# Substitutions in a minibinder against a PAS domain-containing protein

The target is a PAS domain-containing protein from Alphaproteobacteria.

Target sequence: MIVTNRHTGADFRLPHADQVQVDTFPAESPVVALYRYWQSIVPEPGALPGRQHLDPLDIDTAAMPWMFFMDVLREADGTYDYLYRVVGTGNVALVGKDATGKRANDAFGRVHSAFVLGTFDQTVESAVPTFWIGGAPHERFGDIILHRALFPMAGDGRTVDMLLCIAVPWPVP

Starting binder: SKLLRKIDKEIRKDVAKLYKKWKKLVKDGKMTRDELKEEVRKAKDALLKKAYALTDDPAIKEGIKVIVTVLLKLVYHAI

Backbone model:
């Protein structure tokens, strides 16, 4: 996978990443656990769960190290940015910093590839969960394979305003 | 571990009470978000101290740290 640094224009080669279906993951995966939670808070068929449906006390402990939340910021030029609100402790350790309160387009320049940010954009646009297997977005972890999932959320049930996300190194350390 | 699952349940009971309390105080305008942030920091320290006293096992202590840290981040965000 070739990715381009948004600040320098330099290209980086990362391990291959594929969009997959949820049944590709082992049943015991924290990805599956968080997906089941997200499904459980869907308010009605065809609607997205919103922030108001989320109860922190119901989230499976297995997902907690690896989960993160972002607000979707819809820019005036029609592009998206993302504001990190919660970053799990395992994600902080994996990346080497806590991005909470930072914009995704600014937070990880060289390690946030156009592909990774594109998976966020795809999930917002499609308004359905997306699942990914592939290389870590951080160059210092180039051999690590991530199991990733992105779950859209919408306060009004339709217009995605948050992403509930998980990125698990596999096998889990 | 069986012990960590038991401690997890106790942490969640304590956090549930704090979540209900803080949510009402913020909704009623009786606590600002800056004040909430300080209360969350104090609660994190207290919950860790209480839960760490239940074990000497470093692996269980690490699990406790993950649960308390992430759960309180989620609560802060939800309010």

All structures and binding changes here were predicted by a computational model, and none was measured.

## Helix 3 and the target's charged residues

The predicted verdict on the binder substitution Lys73→Glu was reduced binding relative to the parent, meaning the best design so far (here, the starting binder). Lys73, on helix 3, had formed a salt bridge with target Asp98 and a hydrogen bond to the backbone of target Val87. Glutamate kept only the packing against target Val86, probably because its negative charge suited neither polar partner.

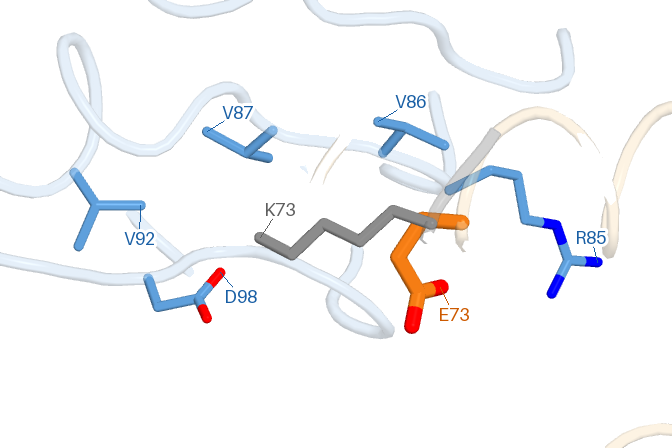
Lys73→Glu near target Val86, Val87 and Asp98, with the old side chain gray, the new one orange and target residues blue. In every panel, a dashed line is a polar contact in that particular model; the description keeps to bonds found in a majority of the models.

Following His77→Glu, the target was expected to be bound about as well as by the parent. His77 had rested against target Arg51, Arg85, Val86 and Met162. Glutamate lost the packing on target Arg51 and Met162 but formed a salt bridge with that arginine, apparently an even trade. The substitution was not kept.

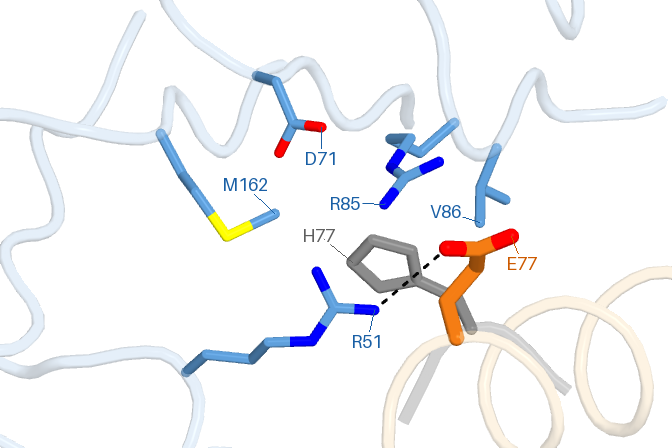
His77→Glu among target Arg51, Arg85, Val86 and Met162.

## Helix 1 and the surface around target Leu57

The modeling suggested that Arg12→Glu, Leu74→Ser and Ile79→Arg together greatly loosened binding. The mutant could not be placed reliably on the target. In the parent, Arg12 hydrogen-bonded to target Thr61 and the backbone of target Leu57 and Ile59, while Leu74 filled a hydrophobic patch. Ile79 had no consistent partner. Either of the first two changes could have been costly.

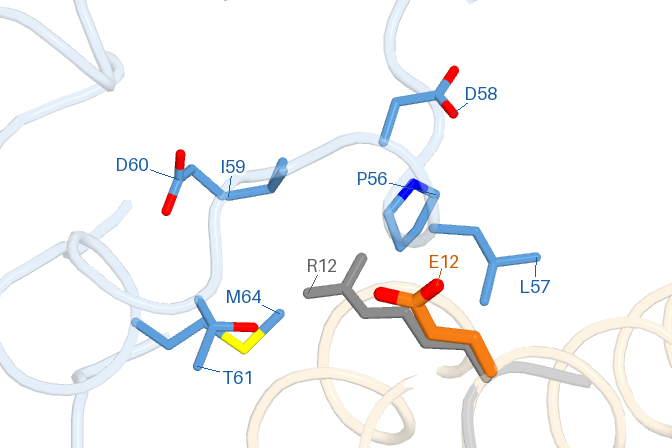
Arg12→Glu, overlaid on the parent's pose, near target Leu57, Ile59 and Thr61.

For Asp8→Asn, Arg12→Lys and His77→Ala, the computed verdict was reduced binding. Asn8 touched target Thr61 without aspartate's hydrogen bond. Lys12 kept the bonds to the target backbone but also lost its bond to target Thr61. Ala77 retained only a main-chain hydrogen bond to target Arg51. Each position gave something up, so none could be singled out.

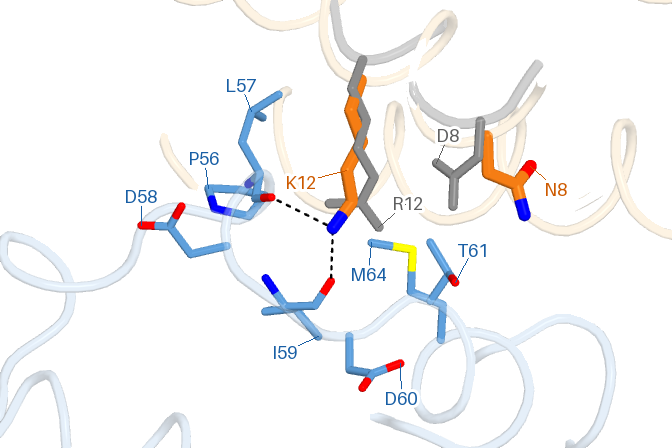
Arg12→Lys and Asp8→Asn near target Leu57, Ile59 and Thr61.

After Ala16→Trp, the target was predicted to be bound less well than by the parent. Alanine had only grazed target Leu57, and tryptophan packed against it. However, binder Val70 lost contact with target Thr89, and binder Leu71 with target Pro56. The rigid ring may have shifted how the binder sat.

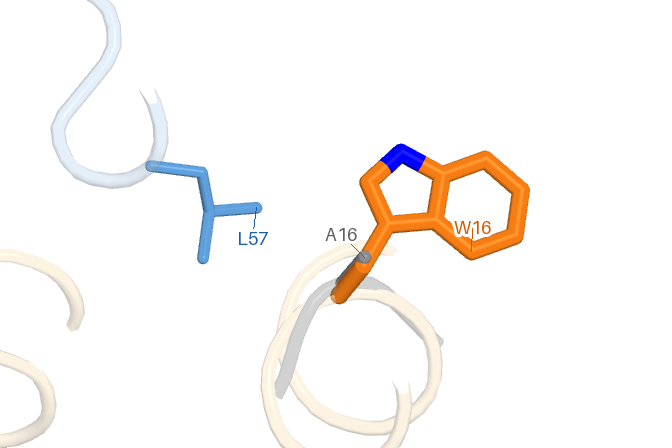
Ala16→Trp beside target Leu57.

The model indicated that Ala16→Pro loosened binding sharply, and it found no dependable arrangement for the complex. Alanine's faint contact with target Leu57 was little to lose. More likely, proline distorted helix 1, since it lacks the amide hydrogen needed for helical hydrogen bonding.

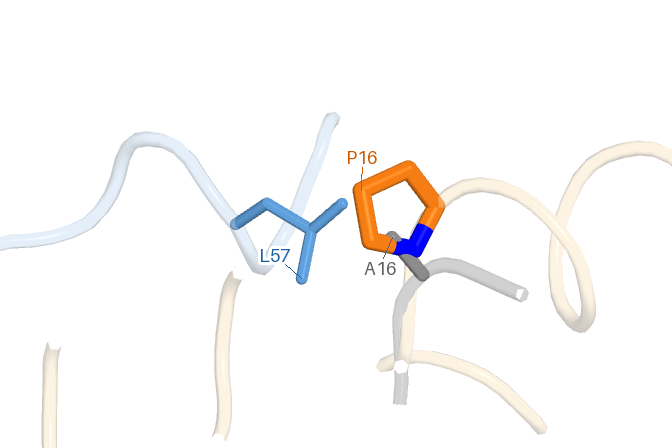
Ala16→Pro beside target Leu57.

The predicted verdict on Arg12→Glu alone was greatly reduced binding. Glutamate merely brushed target Leu57 and Thr61, and arginine's hydrogen bonds disappeared. Backbone carbonyls need a donor, which glutamate cannot supply. This substitution could by itself have accounted for the earlier triple mutant's large loss.

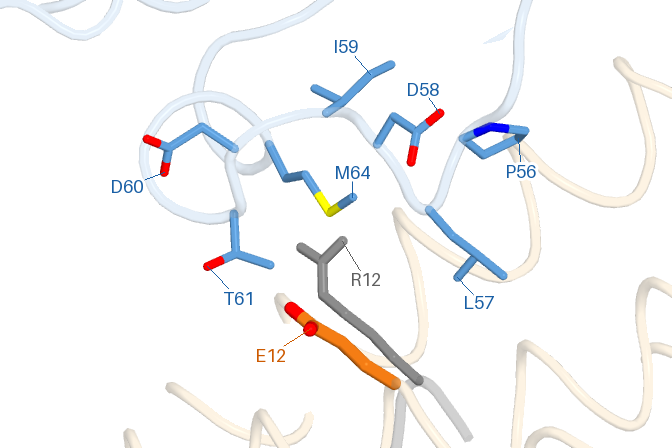
Arg12→Glu near target Leu57, Ile59 and Thr61.

## The nonpolar faces of helices 1 and 3

Following Leu74→Phe, the target was expected to be bound far less well. Leucine had nestled among target Pro56, Ile59, Met67, Phe69 and Val86. Phenylalanine reached target Met64 but lost target Ile59 and Phe69. The ring was probably too bulky for this hollow, despite being suitably hydrophobic.

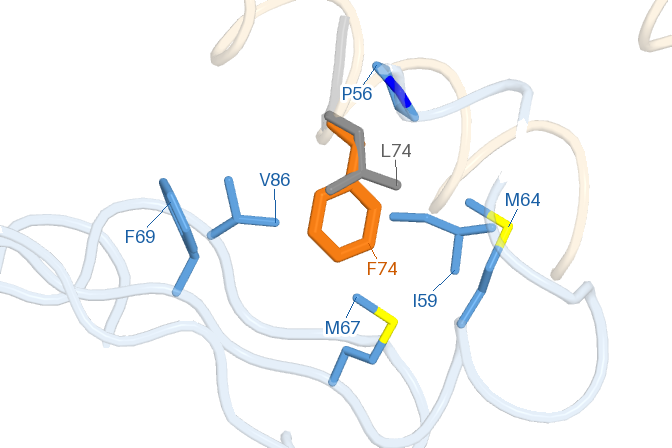
Leu74→Phe among target Pro56, Ile59, Met64, Met67, Phe69 and Val86.

The modeled complex suggested that Arg12→Lys, Ala16→Ser and Val75→Ile markedly loosened binding. This time Lys12 kept the hydrogen bond to target Thr61 but lost those to the target backbone. Ser16 still grazed target Leu57, and Ile75 still lay against target Pro56. In neither lysine mutant did the side chain reproduce arginine's whole network, though the accompanying substitutions may also have mattered.

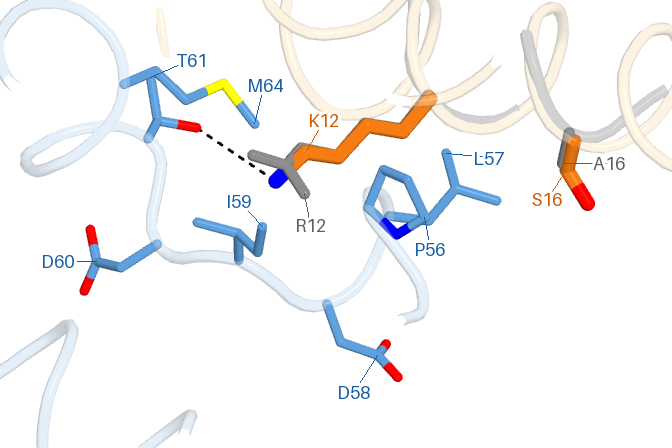
Arg12→Lys and Ala16→Ser near target Leu57, Ile59 and Thr61.

The computed verdict on Ile67→Val, Val70→Tyr and Lys73→Met was much weaker binding, with no trustworthy placement. Ile67 had touched target Thr61, and Val70 had fitted against target Met64 and Thr89. Tyrosine may have crowded that space, while methionine could not replace lysine's salt bridge. Their separate effects were unresolved.

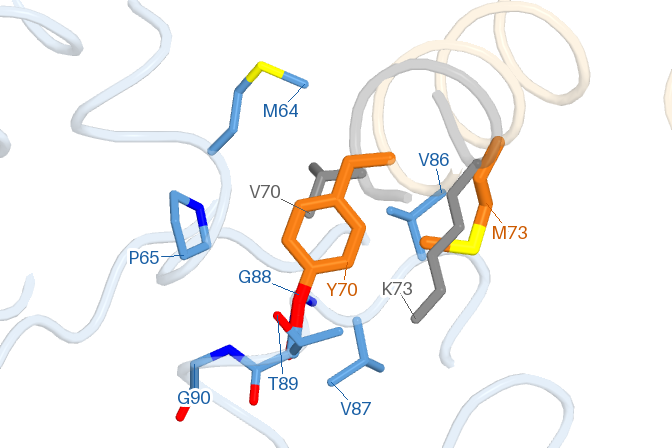
Val70→Tyr and Lys73→Met near target Met64, Val86, Val87 and Thr89.

After Tyr19→Glu, the target was predicted to be bound far less well, and the binder's position became uncertain. Tyr19, on helix 1, had leaned on target Pro56. Glutamate replaced that aromatic surface with a negative charge near target Asp55, plausibly costing packing and adding repulsion.

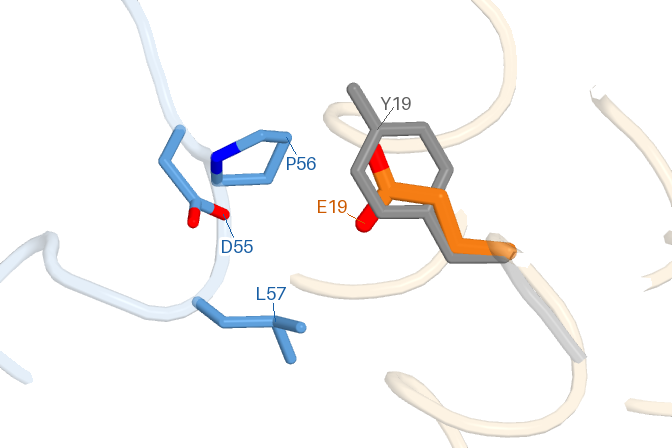
Tyr19→Glu, overlaid on the parent's pose, near target Asp55, Pro56 and Leu57.

## The end of helix 3 and its surroundings

The modeled complex suggested that Val15→Phe, His77→Arg and Ala78→Met greatly loosened binding. Phe15 added target Pro56 to valine's contact with target Leu57, and Met78 extended from target Pro56 to Leu54 and Asp55. Arg77 formed a salt bridge with target Asp71 but sat close to target Arg51 and Arg85. Repulsion between arginines, or crowding from the larger side chains, could have outweighed the gains.

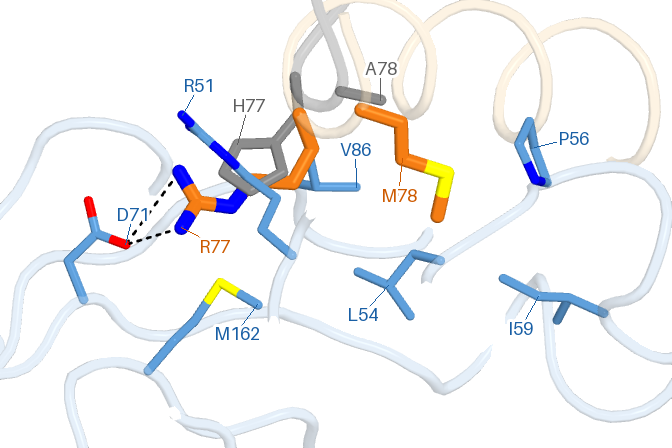
His77→Arg and Ala78→Met near target Arg51, Leu54, Pro56 and Asp71.

The predicted verdict on His77→Phe was improved binding. Phenylalanine preserved histidine's contacts and also reached target Leu54 and Phe69, although binder Leu74 lost touch with target Val86. A neutral, hydrophobic ring seemed to suit a pocket lined by nonpolar residues and arginine side chains. This mutant became the parent.

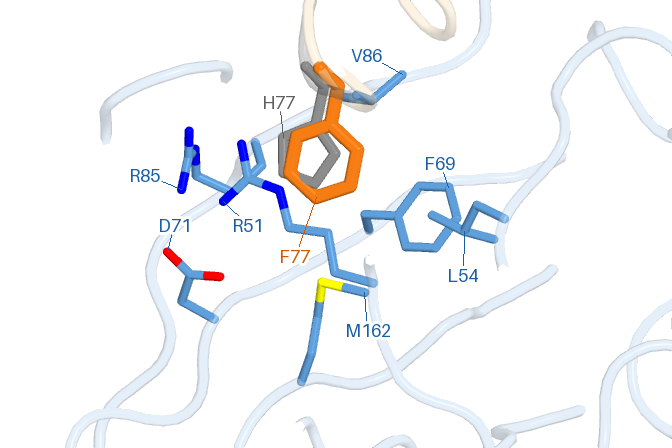
His77→Phe among target Arg51, Leu54, Phe69, Arg85, Val86 and Met162.

Following Ala16→Arg, Leu74→Ala and Ala78→Met, the target was expected to be bound better than by the new parent. Arg16 kept contact with target Leu57 and added salt bridges to target Asp55 and Asp58. Met78 spread from target Pro56 onto Arg51 and Leu54. Ala74 gave up leucine's packing except on target Pro56. The gains may have compensated for that loss, but no substitution was tested alone. All three were carried into the next parent.

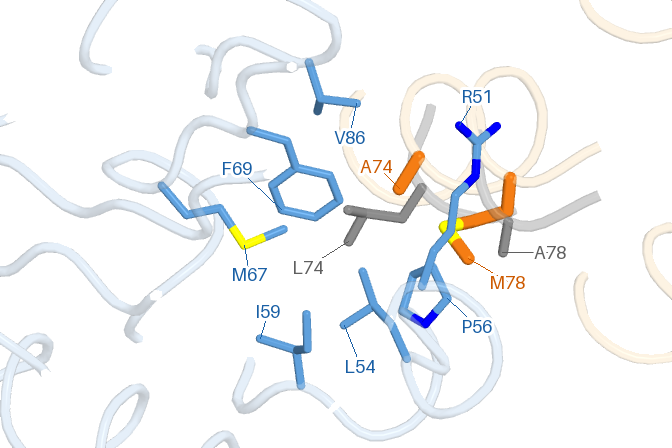
Leu74→Ala and Ala78→Met near target Arg51, Leu54, Pro56 and Phe69.

## The middle of helix 3 and its helix 1 neighbors

The model suggested that Arg12→Asp, Lys73→Tyr and Ala74→Ser severely loosened binding, leaving no credible docked arrangement. The mutant lacked both arginine's hydrogen-bond donors and lysine's charge opposite target Asp98. It also put a hydroxyl by target Pro56. The result was consistent with the earlier losses at binder positions 12 and 73.

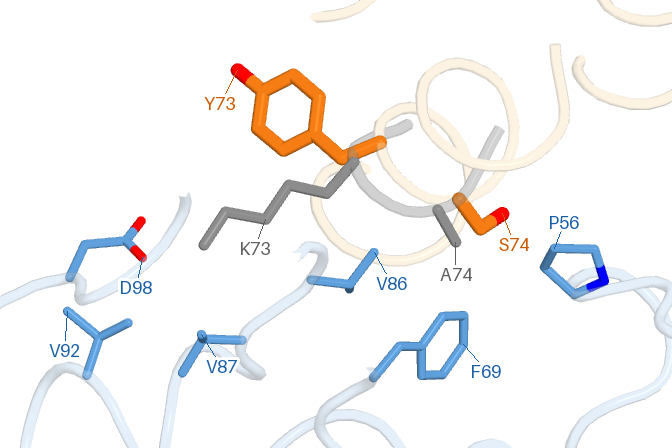
Lys73→Tyr and Ala74→Ser, overlaid on the parent's pose, near target Pro56, Val87 and Asp98.

For Val66→Leu, Leu71→Phe and Lys73→Asn, the computed verdict was greatly reduced binding. Leu66 contacted target Thr89 instead of Pro65, while Phe71 kept leucine's partners, target Leu57 and Met64. The short, neutral Asn73 lost the links to target Val87 and Asp98. That was the clearest change, though its share of the loss was unknown.

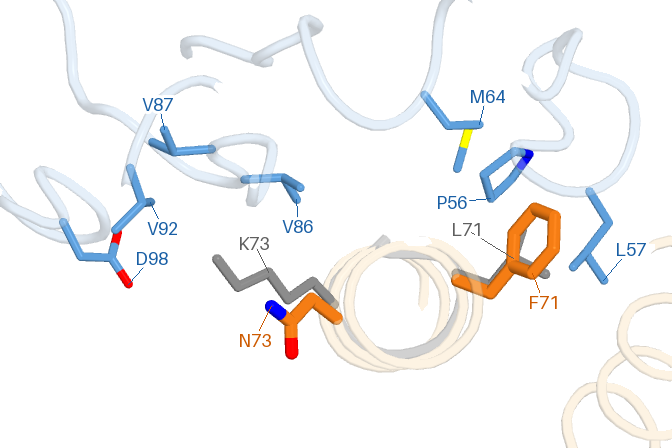
Leu71→Phe and Lys73→Asn near target Leu57, Met64, Val87 and Asp98.

After Val70→Pro, the target was predicted to be bound less well than by the parent. Proline kept target Met64 and exchanged target Thr89 for Gly88, while binder Val66 gained contacts with target Thr89. The contacts alone did not explain the decline, which may have reflected strain in helix 3.

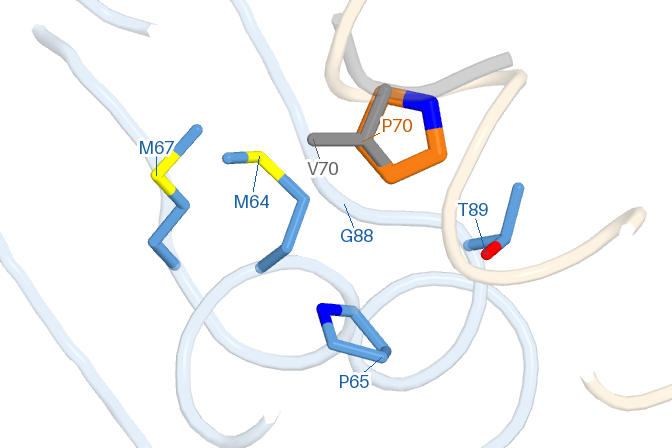
Val70→Pro near target Met64, Gly88 and Thr89.

## The interface as a whole

The best design carried Ala16→Arg, Leu74→Ala, His77→Phe and Ala78→Met. It had a confidently modeled interface and was predicted to bind better than the starting binder.

Final binder: SKLLRKIDKEIRKDVRKLYKKWKKLVKDGKMTRDELKEEVRKAKDALLKKAYALTDDPAIKEGIKVIVTVLLKAVYFMI

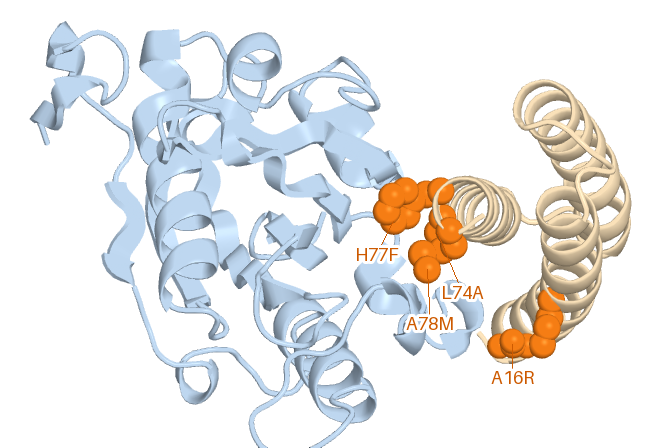
The final complex, with the target pale blue, the binder pale orange and side chains that differ from the start as orange spheres.

On binder helix 1, the predictions favored Arg12 as a hydrogen-bond donor to target Thr61 and the nearby backbone, and Tyr19 against the target's Pro56–Leu57 surface. On helix 3, they favored Lys73 opposite target Asp98 and the neutral ring of Phe77 beside target Arg51 and Phe69, with Val70 and Leu71 retained against target Met64. Arg16, facing target Asp55 and Asp58, was favored as part of a set with the small Ala74 and the flexible, nonpolar Met78.

The predictions argued against acidic residues at binder positions 12, 19 and 73, bulky rings at 16 and 74, and proline within either contacting helix. Added contacts alone were a poor guide: the favored designs extended the packing while preserving the polar anchors at Arg12 and Lys73.